Student: One residue catches my eye at this site: the target's only phenylalanine, a greasy ring among charged and polar neighbours. The target is a putative transcriptional regulator from Eubacteriales, perhaps one domain of it.
Target sequence: MKINNERLLLTMAKKNIYSFSQLSRESGVSKQTLSYIKNGKTCSIKTLNSISKALGVDVTEIIETD
Starting nanobody: QVQLVETGGGLVQPGGSLRLSCTASGFSADYTFLTWYRQAPGKQRELVAVIRISGSRTNYTDSVRGRFTISRDNTKNMVYLQMNSLKPEDTAVYYCNVTDYESWGQGTQVTVSS

Predicted structure:
């Protein structure tokens, strides 16, 4: 699964999350994993679910839709 | 160290335009996105626009889509926000930032008033 990072940043800001370090703290996803996501790498379904749960959104709001 | 300097704010009438500039220096390759946020008095800070450092991909909050354009000049480490068709609700202090930098510049005030 690939995350659309521009969409992710907008969704994060709606929850007063303004950095990937803060997202790491809120979601429990490691900074290393978020570094891969920032650089356009794919992520596991588990990682995607952890992020979307922390943001209170459905995964379809943050995934890449080619 | 990262330094963020926002300029270009001012007083403008509804329907007018402004171009904000941000000089972003001292950041590392770990900062992959350049952003503009704004904060009106008594409101939470909101992301207005984002651009990927290594590409041309952009996104905007819905309230500014079609009116604001974020851009960058790689040769000068500059980020711009072109704001057209300004409305009173756009009144705020505007801040630029890079991802994962948890400090803020002074910002630049934009006031849209008759």
């Amino acid at each position: 699964m690939k995350i659309n990072n521009e969409r992710l940043l907008l969704t994060m800001a709606k929850k007063n999350i303004y950095s990937f370090s803060q997202l790491s703290r809120e979601s429990g996803v490691s900074k290393q994993t978020l570094s891969y996501i920032k650089n356009g790498k794919t992520c596991s379904i588990k990682t995607l679910n952890s992020i979307s749960k922390a943001l209170g959104v459905d995964v379809t709001e943050i995934i890449e839709t080619d | 160290q990262v330094q963020l300097v926002e300029t270009g704010g001012g007083l403008v009438q509804p329907g007018g335009s402004l171009r904000l500039s941000c000089t972003a220096s001292g950041f590392s390759a770990d900062y992959t996105f350049l952003t503009w946020y704004r904060q009106a008095p008594g409101k939470q800070r909101e992301l207005v626009a984002v651009i990927r450092i290594s590409g041309s991909r952009t996104n905007y909050t819905d309230s500014v889509r079609g009116r604001f354009t974020i851009s960058r000049d790689n040769t000068k480490n500059m980020v711009y926000l072109q704001m057209n068709s300004l409305k009173p609700e756009d009144t705020a202090v505007y801040y630029c930032n890079v991802t994962d930098y948890e400090s803020w510049g002074q910002g630049t005030q934009v006031t849209v008033s008759s």
What meets that ring, and what surrounds it?

Tutor: Numbering simply runs along each chain. The ring is the target's Phe20, and the binder's CDR3 covers it with Thr99 and Asp100. Asp100 also forms a salt bridge with the target's Lys38, while the binder's Glu102 pairs with Arg25. In CDR2, Arg52 and Arg57 both pair with the target's Glu6, and Arg57 reaches Glu64 too. Phe33 in CDR1 lies against Asn5 and Leu9, and framework residues Tyr37, Arg45 and Trp104 cover Tyr18. The structures and the outcomes are all computed; nothing here has been tested in the laboratory.

Student: Take Asp100 in CDR3 first. What does leucine in place of Asp100 do?

Tutor: That mutant ranks far worse, so the starting design stays the best so far. Asp100 had its salt bridge with Lys38 and hydrogen bonds to the backbone of Phe20 and Ser21. With leucine, the model finds no placement it trusts. Probably the loss of negative charge opposite Lys38 matters, since leucine cannot replace it.

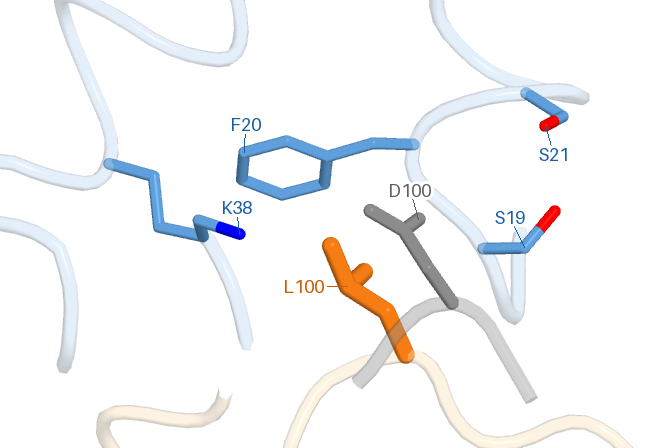
Leucine in place of Asp100, with the old side chain gray, the new one orange, and the target's Ser19, Phe20, Ser21 and Lys38 blue. Only one of the repeated predictions is pictured each time, with dashes for its possible hydrogen bonds; only those that persist from model to model count as bonds in the text.

Student: Next door, what about alanine in place of Thr99?

Tutor: It comes out ahead in the prediction and becomes the best design so far. Ala99 still rests against Phe20. Yet Asp100 loses its contact with Phe20, and Glu102 its hydrogen bond to Ser19, so the contact list does not explain the gain. One inference is that a small, nonpolar side chain suits the greasy ring.

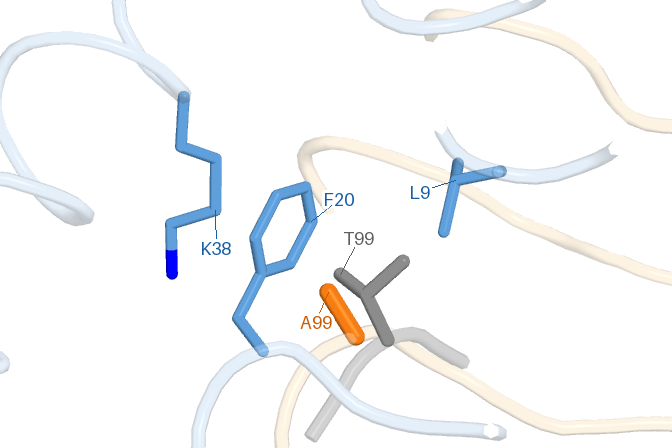
Alanine in place of Thr99, with the target's Leu9, Phe20 and Lys38.

Student: In CDR1, consider serine in place of Ala29.

Tutor: This substitution is predicted to be tolerated: the mutant ranks level, and the best design so far is kept. Neither side chain has a steady contact with the target, which fits the lack of effect.

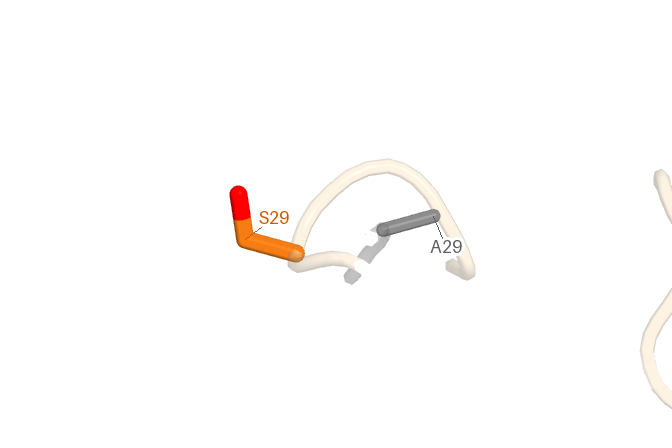
Serine in place of Ala29, with no target residue close enough to be drawn.

Student: And arginine in place of Asp100?

Tutor: Predicted to be very damaging, so it is not carried forward. Asp100 holds a salt bridge with the target's Lys38; arginine brings a positive charge to a positive one, and the model again has no pose it can stand behind. Repulsion is the likely reason.

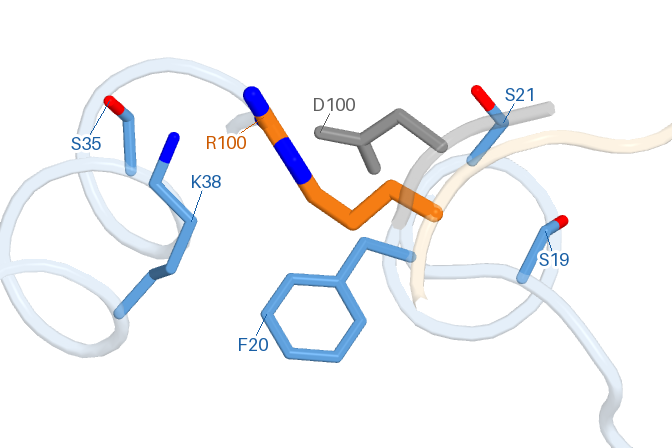
Arginine in place of Asp100, with the target's Ser19, Phe20, Ser21, Ser35 and Lys38.

Student: Now two substitutions in CDR2: serine in place of Arg57 and valine in place of Thr58.

Tutor: The pair ranks worse, and the best design so far stands. Arg57 had lain along Glu6 and made salt bridges with Glu6 and Glu64; Ser57 keeps only a hydrogen bond to Glu6. Thr58 had marginal contact with Glu6, and Val58 has none that lasts. The lost charge pairing is a plausible cause, but the two changes were not separated.

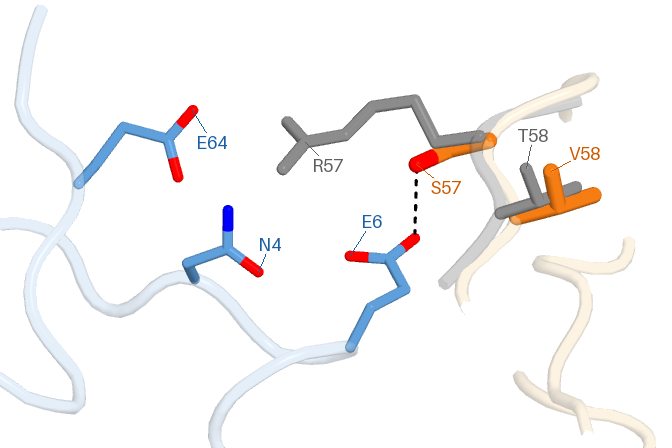
Serine in place of Arg57 and valine in place of Thr58, with the target's Asn4, Glu6 and Glu64.

Student: Here are three at once: glutamine in place of Asp30, asparagine in place of Phe33, both in CDR1, and serine in place of Asp100.

Tutor: This mutant falls far behind in the prediction and is dropped. Phe33 had been lying against Asn5, Glu6, Leu9, Phe20 and Lys38, Asp100 was paired with Lys38, and Asp30 only grazed that lysine. The mutant has no reliable pose. Losing an aromatic ring and an acid together may well be the reason, though the trio cannot say how much each counts.

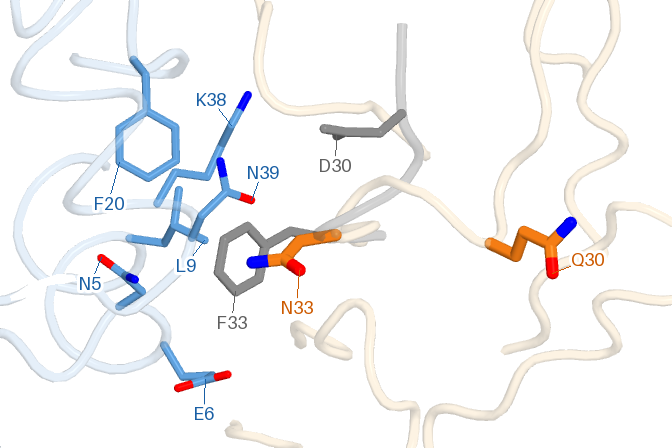
Asparagine in place of Phe33 and glutamine in place of Asp30, laid onto the earlier design's pose, with the target's Asn5, Glu6, Leu9, Phe20, Lys38 and Asn39.

Student: What if the ring stays, with tyrosine in place of Phe33, plus arginine in place of Ser54 in CDR2?

Tutor: Together they are predicted to be advantageous, and this is the new best design so far. Tyr33 still covers Asn5, Glu6 and Leu9 and adds a hydrogen bond to Asn5, although it gives up Phe20 and Lys38. Elsewhere Arg52 loses its salt bridge with Glu6. Arg54 finds no steady partner. The new hydrogen bond is an appealing explanation, but the credit belongs to the pair.

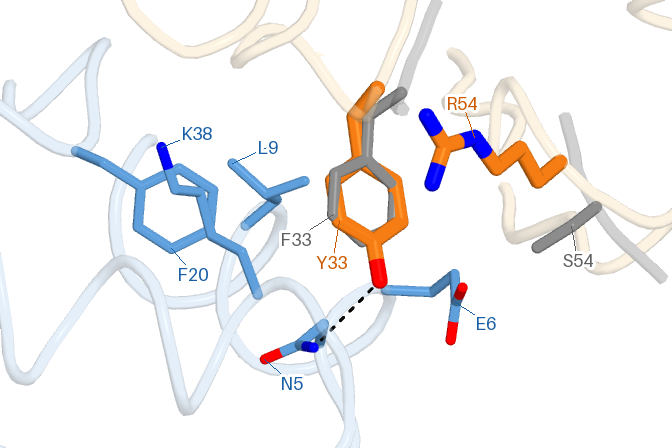
Tyrosine in place of Phe33 and arginine in place of Ser54, with the target's Asn5, Glu6, Leu9, Phe20 and Lys38.

Student: Then arginine in place of Tyr33, alone?

Tutor: It ranks far worse, and Tyr33 is kept. The tyrosine's hydrogen bond to Asn5 and its cover over Glu6 and Leu9 have no trustworthy replacement, because the model cannot place this mutant with confidence. Presumably a charged chain is a poor substitute for a ring beside Leu9.

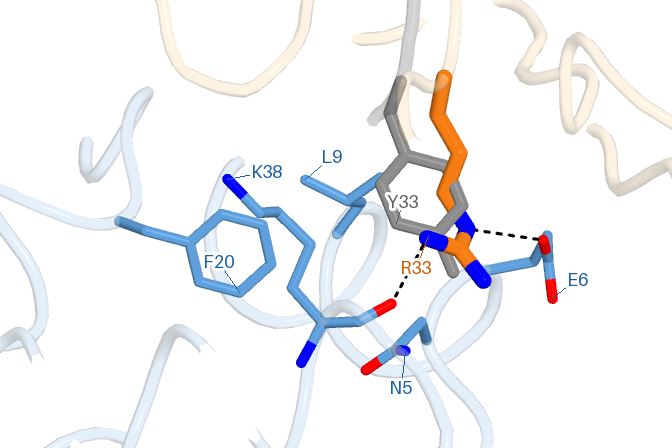
Arginine in place of Tyr33, with the target's Asn5, Glu6, Leu9, Phe20 and Lys38.

Student: Does the same arginine in place of Tyr33 fare differently alongside glycine in place of Asp30 and threonine in place of Glu102 in CDR3?

Tutor: No, this mutant is also far behind, and the best design so far is unchanged. The binder settles in a different pose, where Arg33 touches the target's Met1 and forms a salt bridge with Asp66. Glu102's salt bridge with Arg25 is gone, and Gly30 has no steady contact. The new charge pair evidently does not make up for the old site, though three changes share the blame.

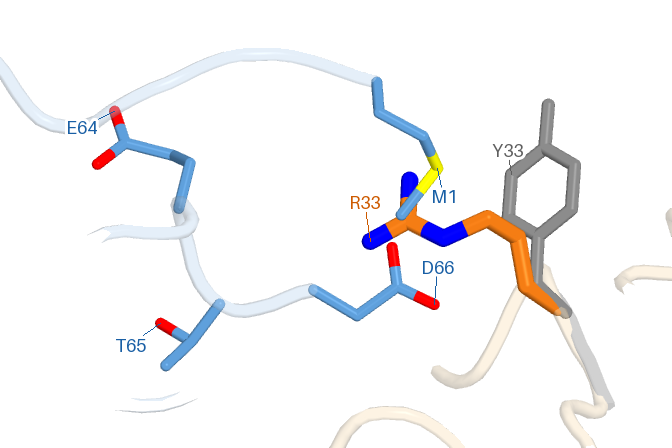
Arginine in place of Tyr33, the old binder laid onto the new pose, with the target's Met1, Glu64, Thr65 and Asp66.

Student: Another trio: histidine in place of Arg52, aspartate in place of Thr58, and serine in place of Asp100.

Tutor: Predicted to be strongly damaging, so it is set aside. Residues 52 and 58 touch Glu6 only lightly both before and after. The visible loss is at 100, where serine has no steady contact and the salt bridge with Lys38 disappears. Serine's lack of charge is the likeliest culprit, but the trio does not prove it.

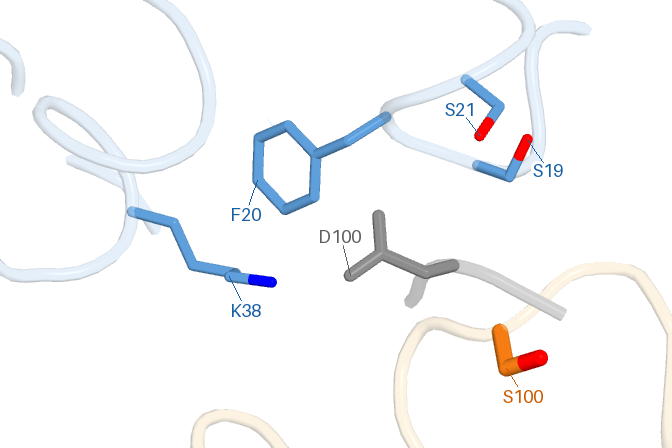
Serine in place of Asp100, with the target's Ser19, Phe20, Ser21 and Lys38.

Student: Back in CDR1, threonine in place of Ser28 with serine in place of Ala29?

Tutor: The mutant ranks about level, and the best design so far remains. Neither position has a steady target contact before or after. Tyr33 gains contact with Lys38, with no visible benefit to the ranking.

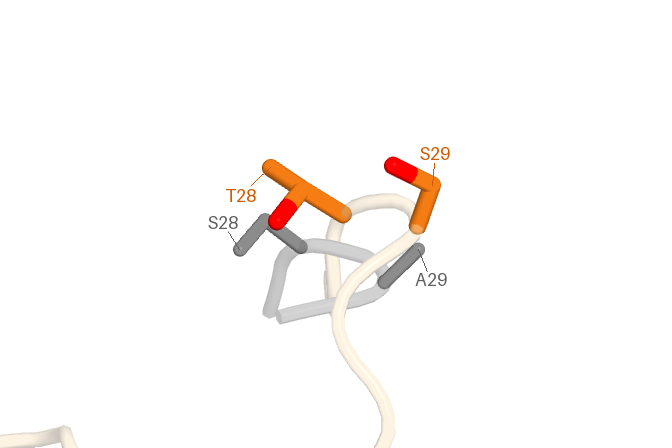
Threonine in place of Ser28 and serine in place of Ala29, with no target residue close enough to be drawn.

Student: Now asparagine in place of Asp30, aspartate in place of Tyr31, and asparagine in place of Tyr101 in CDR3.

Tutor: This trio comes out ahead and becomes the best design so far. The direct changes are small: Asn30 loses a faint touch on Lys38, Asp31 gains one on Lys38 and Asn39, and Asn101 grazes Tyr18 and Ser19. Nearby, Tyr33 now lies against Lys38 and Ala99 against Leu9. Those shifts may help, but no single substitution can claim the gain.

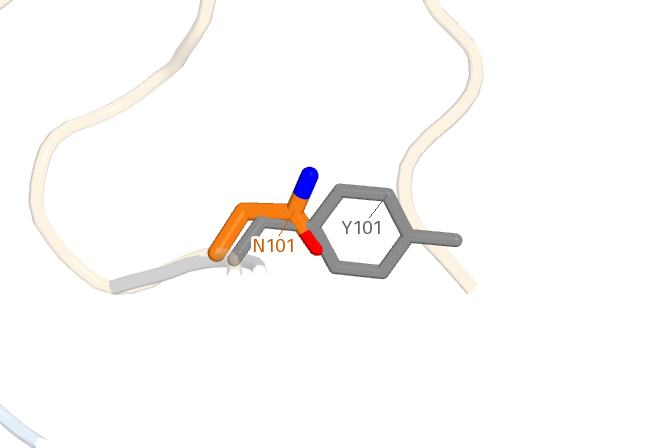
Asparagine in place of Tyr101, with no target residue close enough to be drawn.

Student: What about glutamate in place of Asp100, with histidine in place of Asn101?

Tutor: That pair is predicted to be tolerated, ranking level without displacing the best design so far. Glu100 keeps the salt bridge with Lys38, and His101 has the same slight contacts as Asn101. Retaining the negative charge probably explains why this change at 100 is bearable.

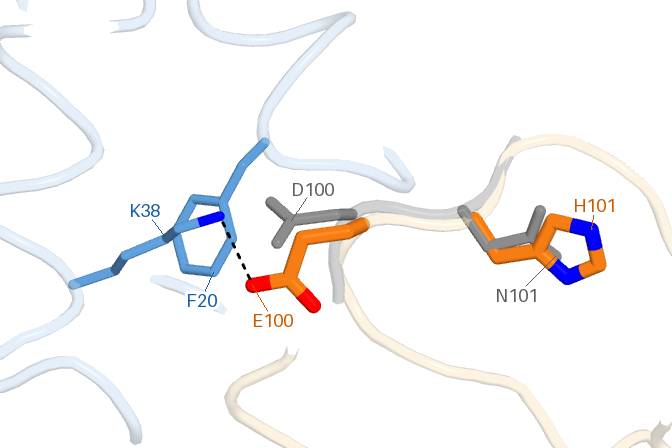
Glutamate in place of Asp100 and histidine in place of Asn101, with the target's Phe20 and Lys38.

Student: And valine in place of Ala29?

Tutor: It ranks worse and is not kept. Neither side chain has a steady target contact, but Tyr37 loses its hydrogen bond to the backbone of Tyr18, and Ala99 its contact with Leu9. Valine's extra bulk may disturb the binder itself; the contacts cannot confirm that.

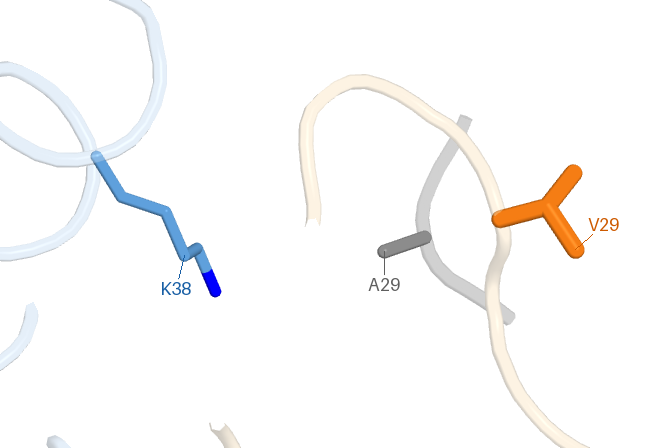
Valine in place of Ala29, with the target's Lys38.

Student: Try phenylalanine in place of Tyr33, histidine in place of Arg57, and arginine in place of Asn101.

Tutor: The mutant lands far behind, so the best design so far holds. Phe33 keeps much of the greasy contact but loses the hydrogen bond to Asn5. His57 still touches Glu6 without the salt bridges to Glu6 and Glu64, while Arg52 regains one with Glu6. Arg101 makes only slight contact. The lost polar and charged links offer a likely reason, shared among three changes.

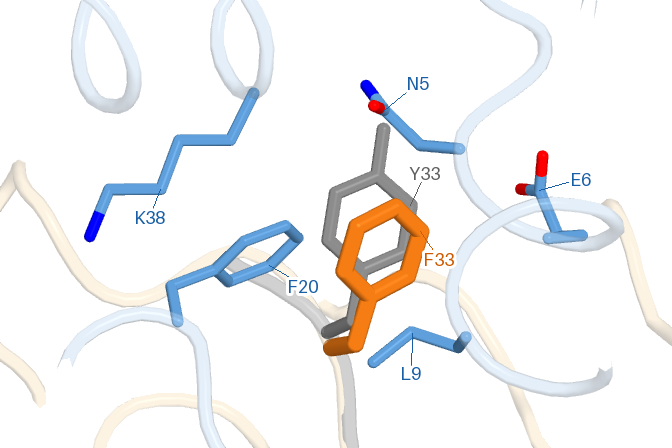
Phenylalanine in place of Tyr33, with the target's Asn5, Glu6, Leu9, Phe20 and Lys38.

Student: What about glutamate in place of Ala99?

Tutor: It is predicted to be damaging, and Ala99 stays. Glu99 gains a salt bridge with Lys38 and keeps the backbone hydrogen bond with Phe20, but contact with Leu9 goes, as does Asp100's packing against Lys38. A charged chain probably sits poorly by Leu9 and Phe20, even with a lysine in reach.

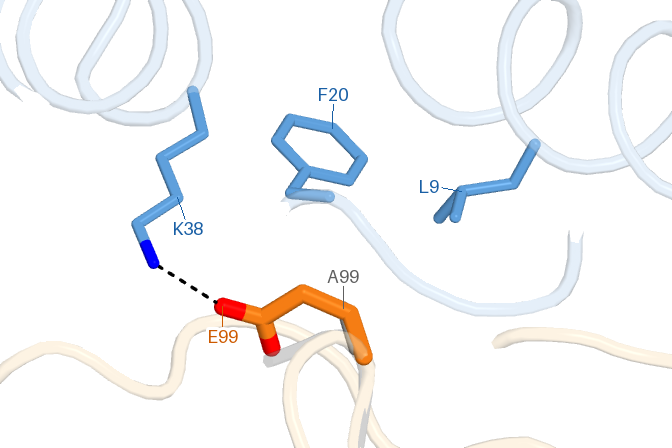
Glutamate in place of Ala99, with the target's Leu9, Phe20 and Lys38.

Student: So which design stands at the end?

Tutor: The one with Asn30, Asp31, Tyr33, Arg54, Ala99 and Asn101, which ranks far better than the start.
Best design overall: QVQLVETGGGLVQPGGSLRLSCTASGFSANDTYLTWYRQAPGKQRELVAVIRIRGSRTNYTDSVRGRFTISRDNTKNMVYLQMNSLKPEDTAVYYCNVADNESWGQGTQVTVSS

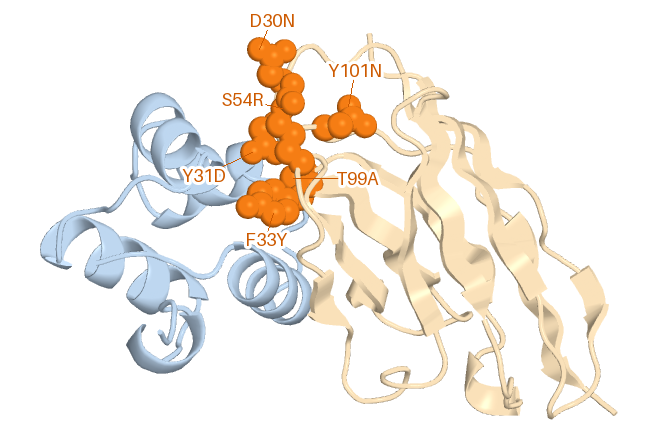
The whole complex, target pale blue and binder pale orange, with side chains that differ from the start as orange spheres.

Student: What does this target want from a binder?

Tutor: The predictions favor an acid at 100, facing Lys38: leucine and arginine fail alone, serine fails in both combinations, and glutamate is tolerated alongside His101. At 33 they favor an aromatic ring over Asn5, Glu6 and Leu9. Arginine there is damaging; tyrosine looks preferable to phenylalanine, though that comparison always came with other changes. Position 99 wants something small beside Leu9 and Phe20: alanine beats threonine, and glutamate is worse.

Arginine at 57 looks worth keeping for Glu6 and Glu64, since both mutants lacking it rank worse, each with other changes. Glu102 pairs with Arg25, but its replacement was never isolated. The framework contacts of Tyr37, Arg45 and Trp104 with Tyr18, and of Leu47 with Leu9 and Leu10, were never altered, so their worth is only inferred. Finally, avoid bulk at 29: serine is tolerated there, valine is not, even though neither steadily touches the target.